# Questions and answers on a minibinder for a bacterial DUF4911 domain-containing protein

The target is a DUF4911 domain-containing protein from Bacteria, and its sequence is: MEKTKRFIMSREGIGFFKAILESYEEVALLTVLDGKRGDIQVIFPVCFEETVDGIIADMARFGIAFQEVADV

The starting minibinder is: MSEKEAIKIIVEERKKLVEILKDELPESTIKRLEALVAVITEDPPNSVRHLIVAYAYFKYLMETNPGISKEARKAYKKLEKLVKEFKKNQ

Modelled complex:
């Protein structure tokens, strides 16, 4: 079973998030919906939700600009 | 090698890389990087995640800063090998 999270995220944040997910191997898939807006979608198995939430928390802790948004 | 020993080695190699990068990247970037790499010793239960997140920031910096020296890239490659080996043993 999979979950989706959606963000408006800075260019720096998107690059950083991609690098994190690549380093984990197969934890989540990041899709850029609109690069100009920084509109992204992250899809992941429910069993990795705690890991994904921790990654997001770390990014926020270190000053990456983003906002989680409702899936539209 | 134990998890604690592997983390200690990785922390040491991170310090070396940060010292090299201090002369090559903006101070604000270095301060963020210093905070990222320090958190592994301040929040041990999450050490694996912190290790990976900090390593990913180095990777992002290497990919987005073409002017970074060969010395820094060599140190980064050493760090990359250590992190990959650590992950394989988890």
């Amino acid at each position: 079973m999979e979950k989706t999270k959606r963000f408006i995220m800075s260019r720096e944040g998107i690059g950083f998030f991609k690098a994190i997910l690549e380093s984990y191997e197969e934890v989540a898939l990041l899709t850029v919906l609109d690069g100009k807006r920084g509109d992204i979608q992250v899809i992941f198995p429910v069993c990795f939700e705690e890991t994904v939430d921790g990654i997001i928390a770390d990014m926020a802790r270190f000053g990456i600009a983003f906002q989680e948004v409702a899936d539209v | 090698m134990s998890e604690k020993e592997a983390i200690k080695i990785i922390v040491e190699e991170r310090k070396k890389l940060v010292e090299i990068l201090k002369d090559e990247l903006p101070e604000s970037t270095i301060k963020r990087l210093e905070a990222l790499v320090a958190v592994i010793t301040e929040d041990p239960p999450n050490s694996v995640r912190h290790l990976i997140v900090a390593y990913a920031y180095f990777k992002y910096l290497m990919e987005t800063n073409p002017g970074i020296s060969k010395e820094a890239r060599k140190a980064y490659k050493k760090l990359e090998k250590l992190v990959k080996e650590f992950k394989k043993n988890q």

Every structure and every verdict on binding below is computed; nothing was measured in a laboratory.

## Helix 2, helix 3 and the tip of helix 4

Q: In trial 1, what happens when the starting design takes R32Q/Y60L/K87E, one edit each in the binder's helices 2, 3 and 4?

A: The predicted effect is strongly negative, and the starting design stays the incumbent. Before the edits, the binder's Arg32 forms a salt bridge with target Glu12 and a hydrogen bond to the backbone of target Phe62. Tyr60 lies against target Glu12, Gly15 and Phe16, and Lys87 hydrogen-bonds to the backbone of target Ser23. Afterwards the binder can no longer be placed with confidence, so no new contacts can be read. Losing the positive charge opposite Glu12 may contribute, but the three edits are not separated.

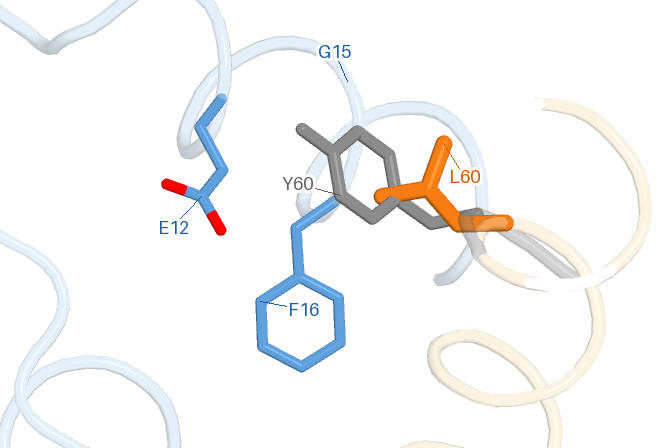
Close-up of Y60L near target residues Glu12, Gly15 and Phe16, with the old side chain gray, the new one orange and the target's residues blue. Each close-up shows one of several predicted models, with close polar atoms joined by dashes; the text counts only contacts that most of the models share.

Q: Trial 2 returns to the incumbent and makes R32N/R49L/I52M, the first in helix 2 and the others in helix 3. Does the binder hold on?

A: Computed binding goes down by a large margin, and the incumbent is kept. The binder's Arg49 starts with a salt bridge to target Asp58, a hydrogen bond to the backbone of target Gly54, and contact with Gly54 and Ile55. Ile52 touches target Tyr24, while Arg32 has the Glu12 and Phe62 bonds described above. The edited binder again has no reliable placement. Leucine and asparagine carry no charge to pair with Asp58 or Glu12, which is a likely part of the loss, though no single edit can be blamed.

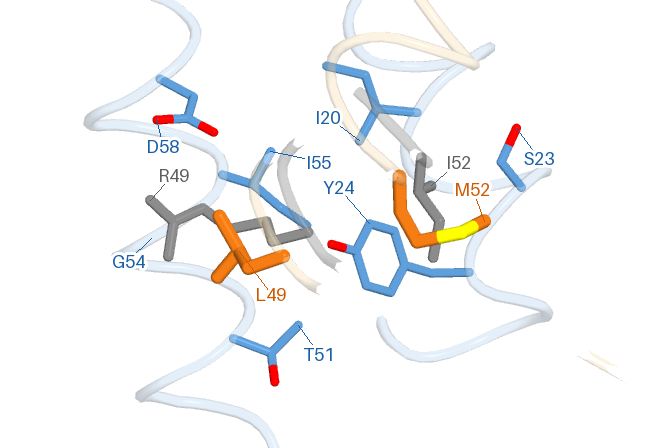
Close-up of R49L and I52M near target residues Ile20, Ser23, Tyr24, Thr51, Gly54, Ile55 and Asp58.

## The middle of helix 3 and its neighbors

Q: Trial 3 combines E13Q in helix 1, A56G in helix 3 and K87L in helix 4. How does the set compare with the incumbent?

A: It is predicted to be about level, so the incumbent remains. Residue 13 has no steady target contact either way. The binder's Ala56 rests against target Phe16, Ala19 and Ile20; glycine leaves only faint contact there. Leu87 likewise keeps only a trace of contact with Ser23, without the backbone hydrogen bond. Meanwhile Val53 reaches target Ile55 and Lys59 reaches target Ala19, and these new contacts may offset what is lost.

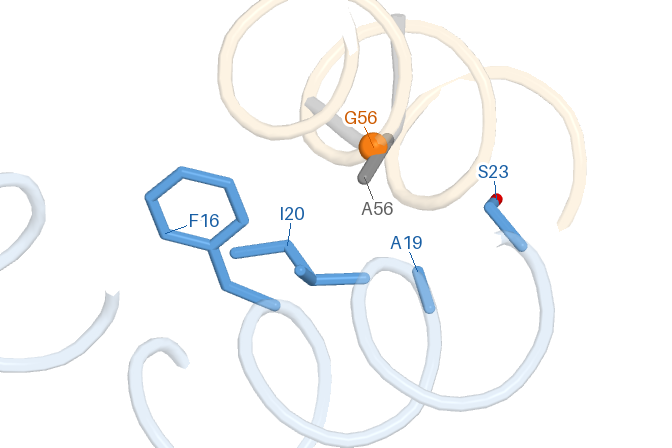
Close-up of A56G near target residues Phe16, Ala19, Ile20 and Ser23.

Q: What does trial 4 do with V39F in helix 2 and V53A/Y55R in helix 3?

A: The trio underperforms the incumbent in silico and is not kept. Phe39 still meets target Phe62 and adds Arg61, and the binder's Asp43 gains a salt bridge with Arg61. Against that, Val53 had been set against target Phe16, Ile20 and Asp58, and alanine grazes only the first two. Arg55 loses tyrosine's contact with Ser23. Arg49 gives up its Gly54 bond and Ile55 contact, and His50 its hydrogen bond to Asp58. Alanine's smaller greasy surface may be one cause, but the edits came together.

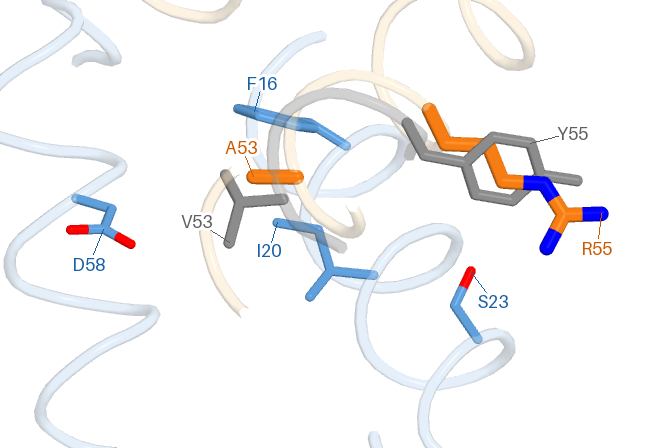
Close-up of V53A and Y55R near target residues Phe16, Ile20, Ser23 and Asp58.

Q: Can trial 5 reshape the aromatic patch with Y57S/Y60W in helix 3, alongside D43E in a loop?

A: This combination is predicted to weaken binding, and the incumbent stands. Tyr57 begins with a hydrogen bond to target Glu12 and contact with Phe16; Ser57 touches Phe16 and Phe62 but loses the Glu12 bond. Trp60 keeps Glu12 and Phe16, trading Gly15 for Phe62. Glu43 only skims Arg61. Elsewhere, Ala35 and Val39 leave Phe62, and Val53 leaves Phe16. Small, polar serine is probably a poorer partner for Phe16 than an aromatic ring, although the tryptophan's share is unknown.

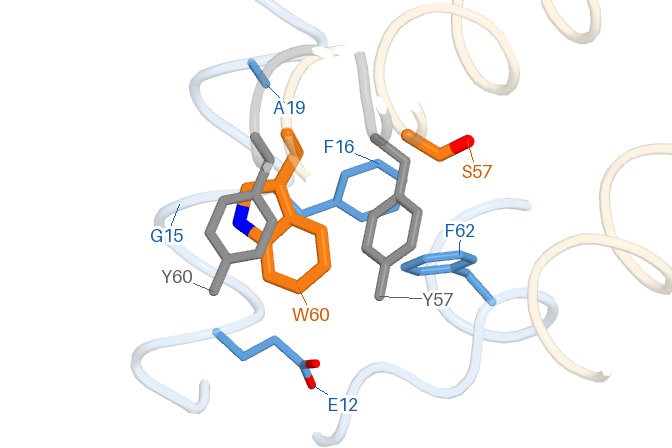
Close-up of Y60W and Y57S near target residues Glu12, Gly15, Phe16, Ala19 and Phe62.

Q: Trial 6 makes A56G on its own. What does removing that one side chain do?

A: Essentially nothing: predicted binding is about unchanged, and the incumbent carries on. Contact with target Phe16, Ala19 and Ile20 fades, and Arg49 no longer touches Ile55, while Lys59 again gains Ala19. Alanine's side chain is so small that its removal may cost little.

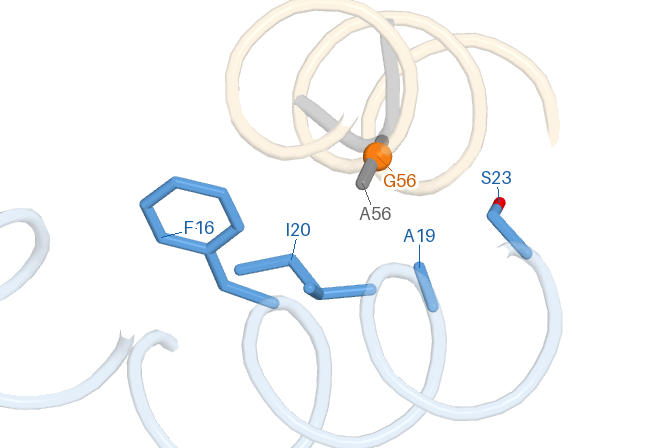
Close-up of A56G near target residues Phe16, Ala19, Ile20 and Ser23.

## The helix 3 stretch facing Asp58

Q: In trial 7, can proline stand in for arginine at the helix 3 position facing Asp58, as the single edit R49P?

A: Computed binding drops sharply, and the edit is discarded. Arg49 had joined a salt bridge to target Asp58 with a hydrogen bond to the Gly54 backbone and contact with Gly54 and Ile55. With proline, the predicted placement becomes unreliable. Proline has no positive charge and tends to disrupt helices, so either property could be responsible.

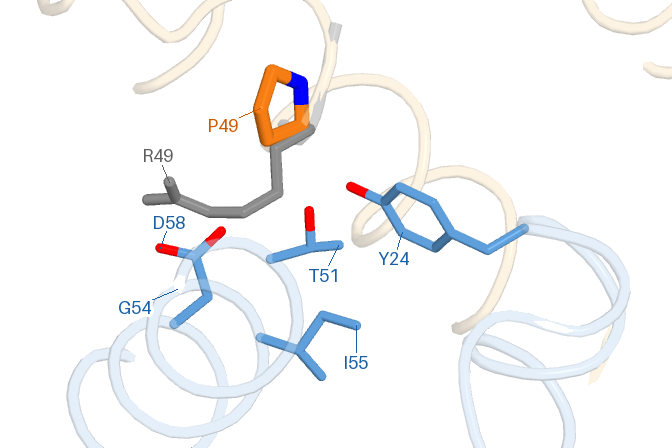
Close-up of R49P near target residues Tyr24, Thr51, Gly54, Ile55 and Asp58.

Q: Trial 8 changes three helix 3 residues at once, H50R/Y55L/Y57V. Is the extra charge a help?

A: The set falls far behind the incumbent in silico. Arg50 does exchange histidine's hydrogen bond to target Asp58 for a salt bridge, but it also sits near target Arg61, where like charges should repel. Leu55 loses Ser23. Val57 touches Phe16 and Phe62 without tyrosine's bond to Glu12. Arg32 loses its salt bridge with Glu12, though it now touches Phe62, and Tyr60 picks up a hydrogen bond to Glu12. Ala35 and Val39 come away from Phe62. The contributions cannot be separated.

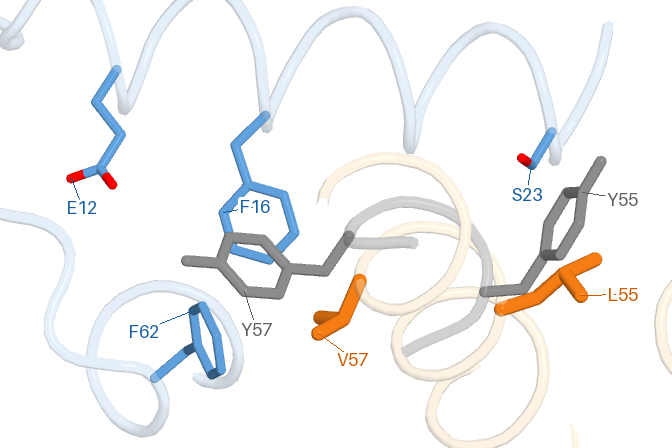
Close-up of Y57V and Y55L near target residues Glu12, Phe16, Ser23 and Phe62.

## A loop position, then helices 2 and 3 again

Q: Trial 9 makes one conservative edit, I68V, in a binder loop. Does it register at all?

A: Yes, it outperforms the incumbent in silico and becomes the new one, so Val68 is carried forward. Neither side chain steadily touches the target. Ile40 gains Phe62 and Lys59 gains Ala19 and Glu22, while Ala35 loses Phe62 and Arg49 loses Ile55. These mixed shifts do not explain the gain.

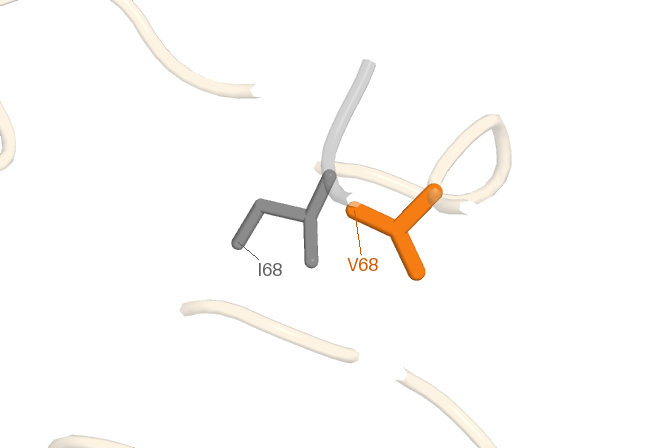
Close-up of I68V, with no target residue close enough to be drawn.

Q: On the Val68 background, what does trial 10 make of H50L/I52V in helix 3 and K78E in helix 4?

A: The predicted effect is strongly negative, and the incumbent is unchanged. His50 now hydrogen-bonds to both target Asp58 and Arg61; Leu50 instead lies against Phe62. Val52 keeps isoleucine's contact with Tyr24, and residue 78 touches nothing steadily before or after. Ile40 loses Phe62, Tyr55 loses Ser23 and Lys59 loses Ala19. Leucine's side chain cannot hydrogen-bond, which may matter in this background.

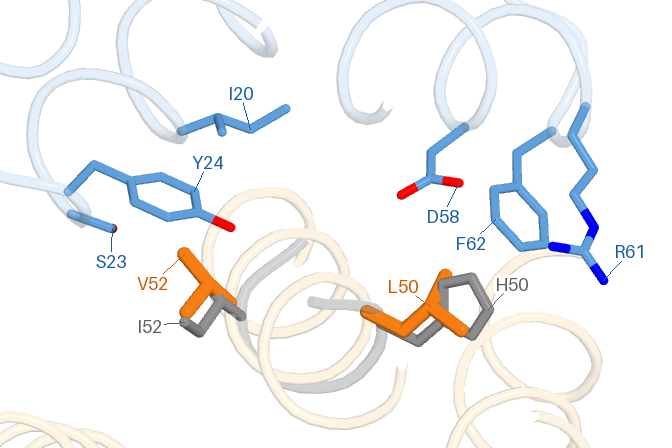
Close-up of H50L and I52V near target residues Ile20, Ser23, Tyr24, Asp58, Arg61 and Phe62.

Q: What if trial 11 only swaps one greasy side chain for its isomer, L36I in helix 2?

A: Predicted binding holds steady, so the edit is not adopted. Leu36 touches target Phe62, and Ile36 touches both Phe16 and Phe62. The two side chains are equally greasy and similar in size, which fits the flat result.

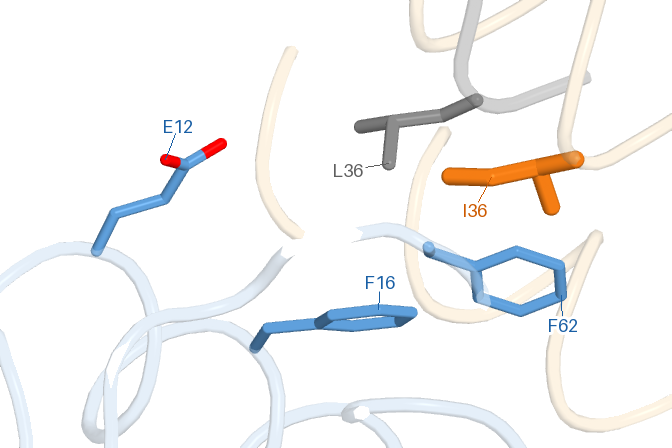
Close-up of L36I near target residues Glu12, Phe16 and Phe62.

Q: Trial 12 joins L36I and A56G with A75V in helix 4. Do they add up to anything?

A: No clear change is predicted, and the incumbent stays. Ile36 again reaches both phenylalanines, Gly56 keeps only weak contact around Phe16, Ala19, Ile20 and Ser23, and residue 75 has no steady contact either way. Arg49 regains Ile55. The small changes in side-chain size appear to be tolerated.

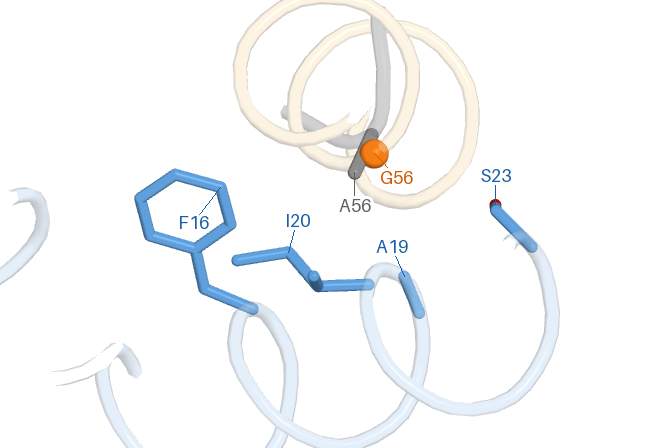
Close-up of A56G near target residues Phe16, Ala19, Ile20 and Ser23.

Q: Trial 13 tests H50L by itself. How does it fare without companions?

A: It is predicted to weaken binding greatly, so His50 stays. The hydrogen bonds to target Asp58 and Arg61 give way to simple contact with Asp58. Ile40, Tyr55 and Lys59 again lose Phe62, Ser23 and Ala19. In this background, losing the polar contacts is a plausible cause.

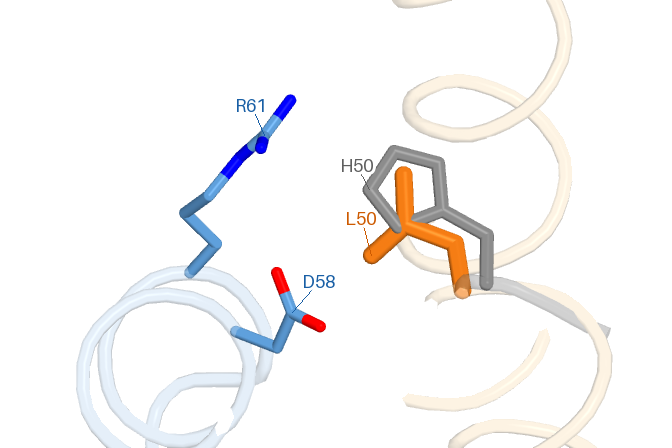
Close-up of H50L near target residues Asp58 and Arg61.

## Combined edits across helices 1 to 3

Q: What does trial 14 find for R32E in helix 2 with R49Q/A56I in helix 3?

A: Computed binding falls steeply, and the incumbent survives. Arg32 and Arg49 had paired with target Glu12 and Asp58, and Ala56 had touched Phe16, Ala19 and Ile20. No dependable placement remains. Glu32 would put a negative charge opposite Glu12, a probable source of repulsion, but bulky Ile56 and uncharged Gln49 are also in play.

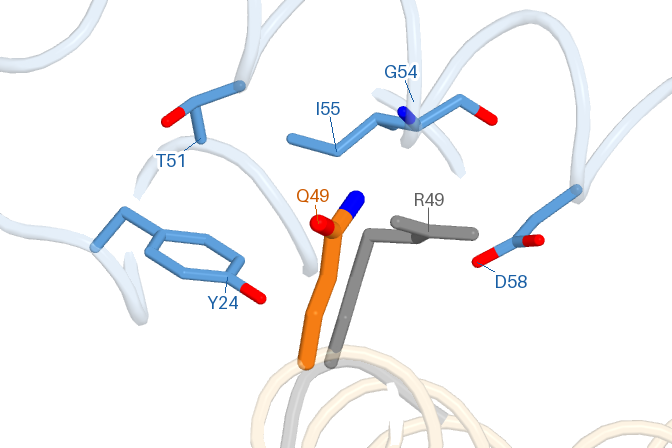
Close-up of R49Q near target residues Tyr24, Thr51, Gly54, Ile55 and Asp58.

Q: Trial 15 brings back L36I/A56G, this time with R14M in helix 1. Does the partner matter?

A: This set is predicted to strengthen binding, and all three edits enter the new incumbent. Residue 14 has no steady target contact before or after. Ile36 reaches Phe16 and Phe62, and Gly56 keeps only weak contact. Ala35 gains Phe62 and Arg49 gains Ile55, while Ile40 loses Phe62 and Tyr57 loses its Glu12 bond. The contacts do not settle the cause, and R14M was never tried alone.

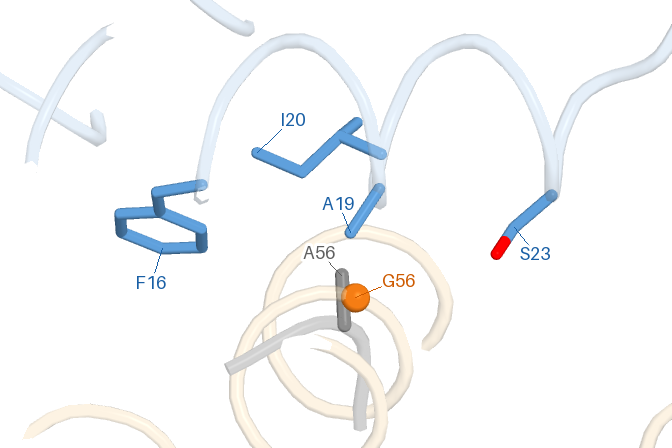
Close-up of A56G near target residues Phe16, Ala19, Ile20 and Ser23.

Q: Trial 16 puts H50L into this newer background, with K4E in helix 1 and V39S in helix 2. What now?

A: Computed binding goes up, and the three edits are carried forward. Leu50 touches target Asp58 in place of histidine's hydrogen bond. Ser39 keeps Phe62 but leaves Arg61, and residue 4 has no steady contact. Arg32 gains a hydrogen bond to the Gly63 backbone, and Asp43 a salt bridge with Arg61. That opposite-charge pair may help, though it also appeared in the losing trial 4. Why leucine is now accepted is unclear: the background and its companions both differ.

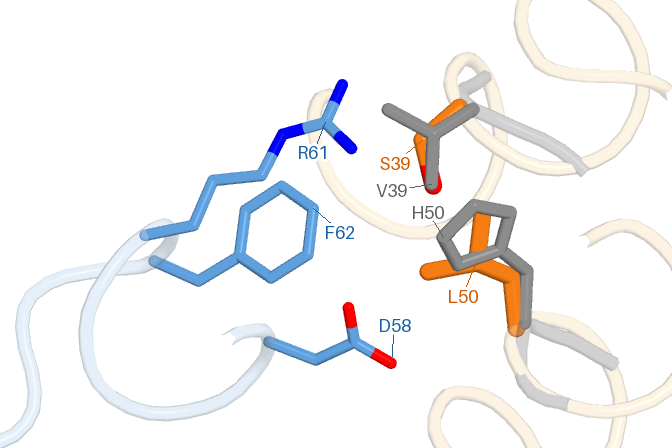
Close-up of V39S and H50L near target residues Asp58, Arg61 and Phe62.

## The final design and what this target wants

The last incumbent is the overall best, predicted to bind far better than the start: MSEEEAIKIIVEEMKKLVEILKDELPESTIKRLEAIVASITEDPPNSVRLLIVAYGYFKYLMETNPGVSKEARKAYKKLEKLVKEFKKNQ

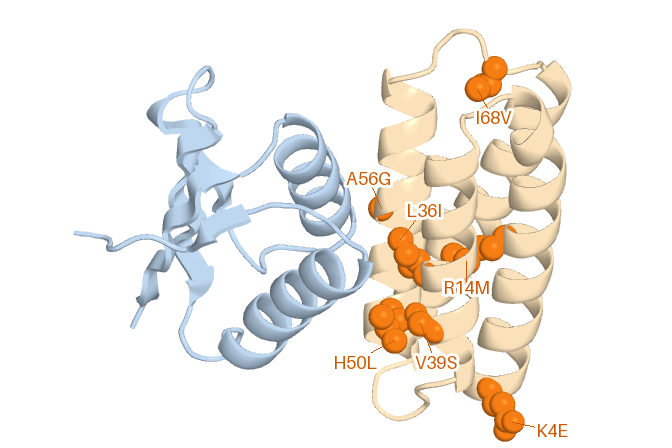
The whole final complex, with the target pale blue, the binder pale orange and the side chains that differ from the start shown as orange spheres.

Q: What do the predictions favor in a binder for this target?

A: They favor positive charge at binder positions 32 and 49, facing target Glu12 and Asp58. Every replacement tried there lost heavily, although only R49P was tested alone. They also favor keeping tyrosines at 55, 57 and 60 and valine at 53, around Ser23, Glu12, Phe16 and Ile20; edits there lost, but always in company.

Position 36 needs a greasy side chain against Phe62, and leucine or isoleucine serves. Position 56 accepts alanine or glycine; isoleucine appeared only in a losing set. At 39, serine belongs to a winning set and phenylalanine to a losing one, so neither is proven. Position 50 depends on context: leucine fails in two trials and is accepted in the last, while arginine near Arg61 looks risky.

Avoid proline at 49 and negative charge facing Glu12. Finally, I68V shows that an edit without target contact can still shift the prediction, for reasons the contacts leave open.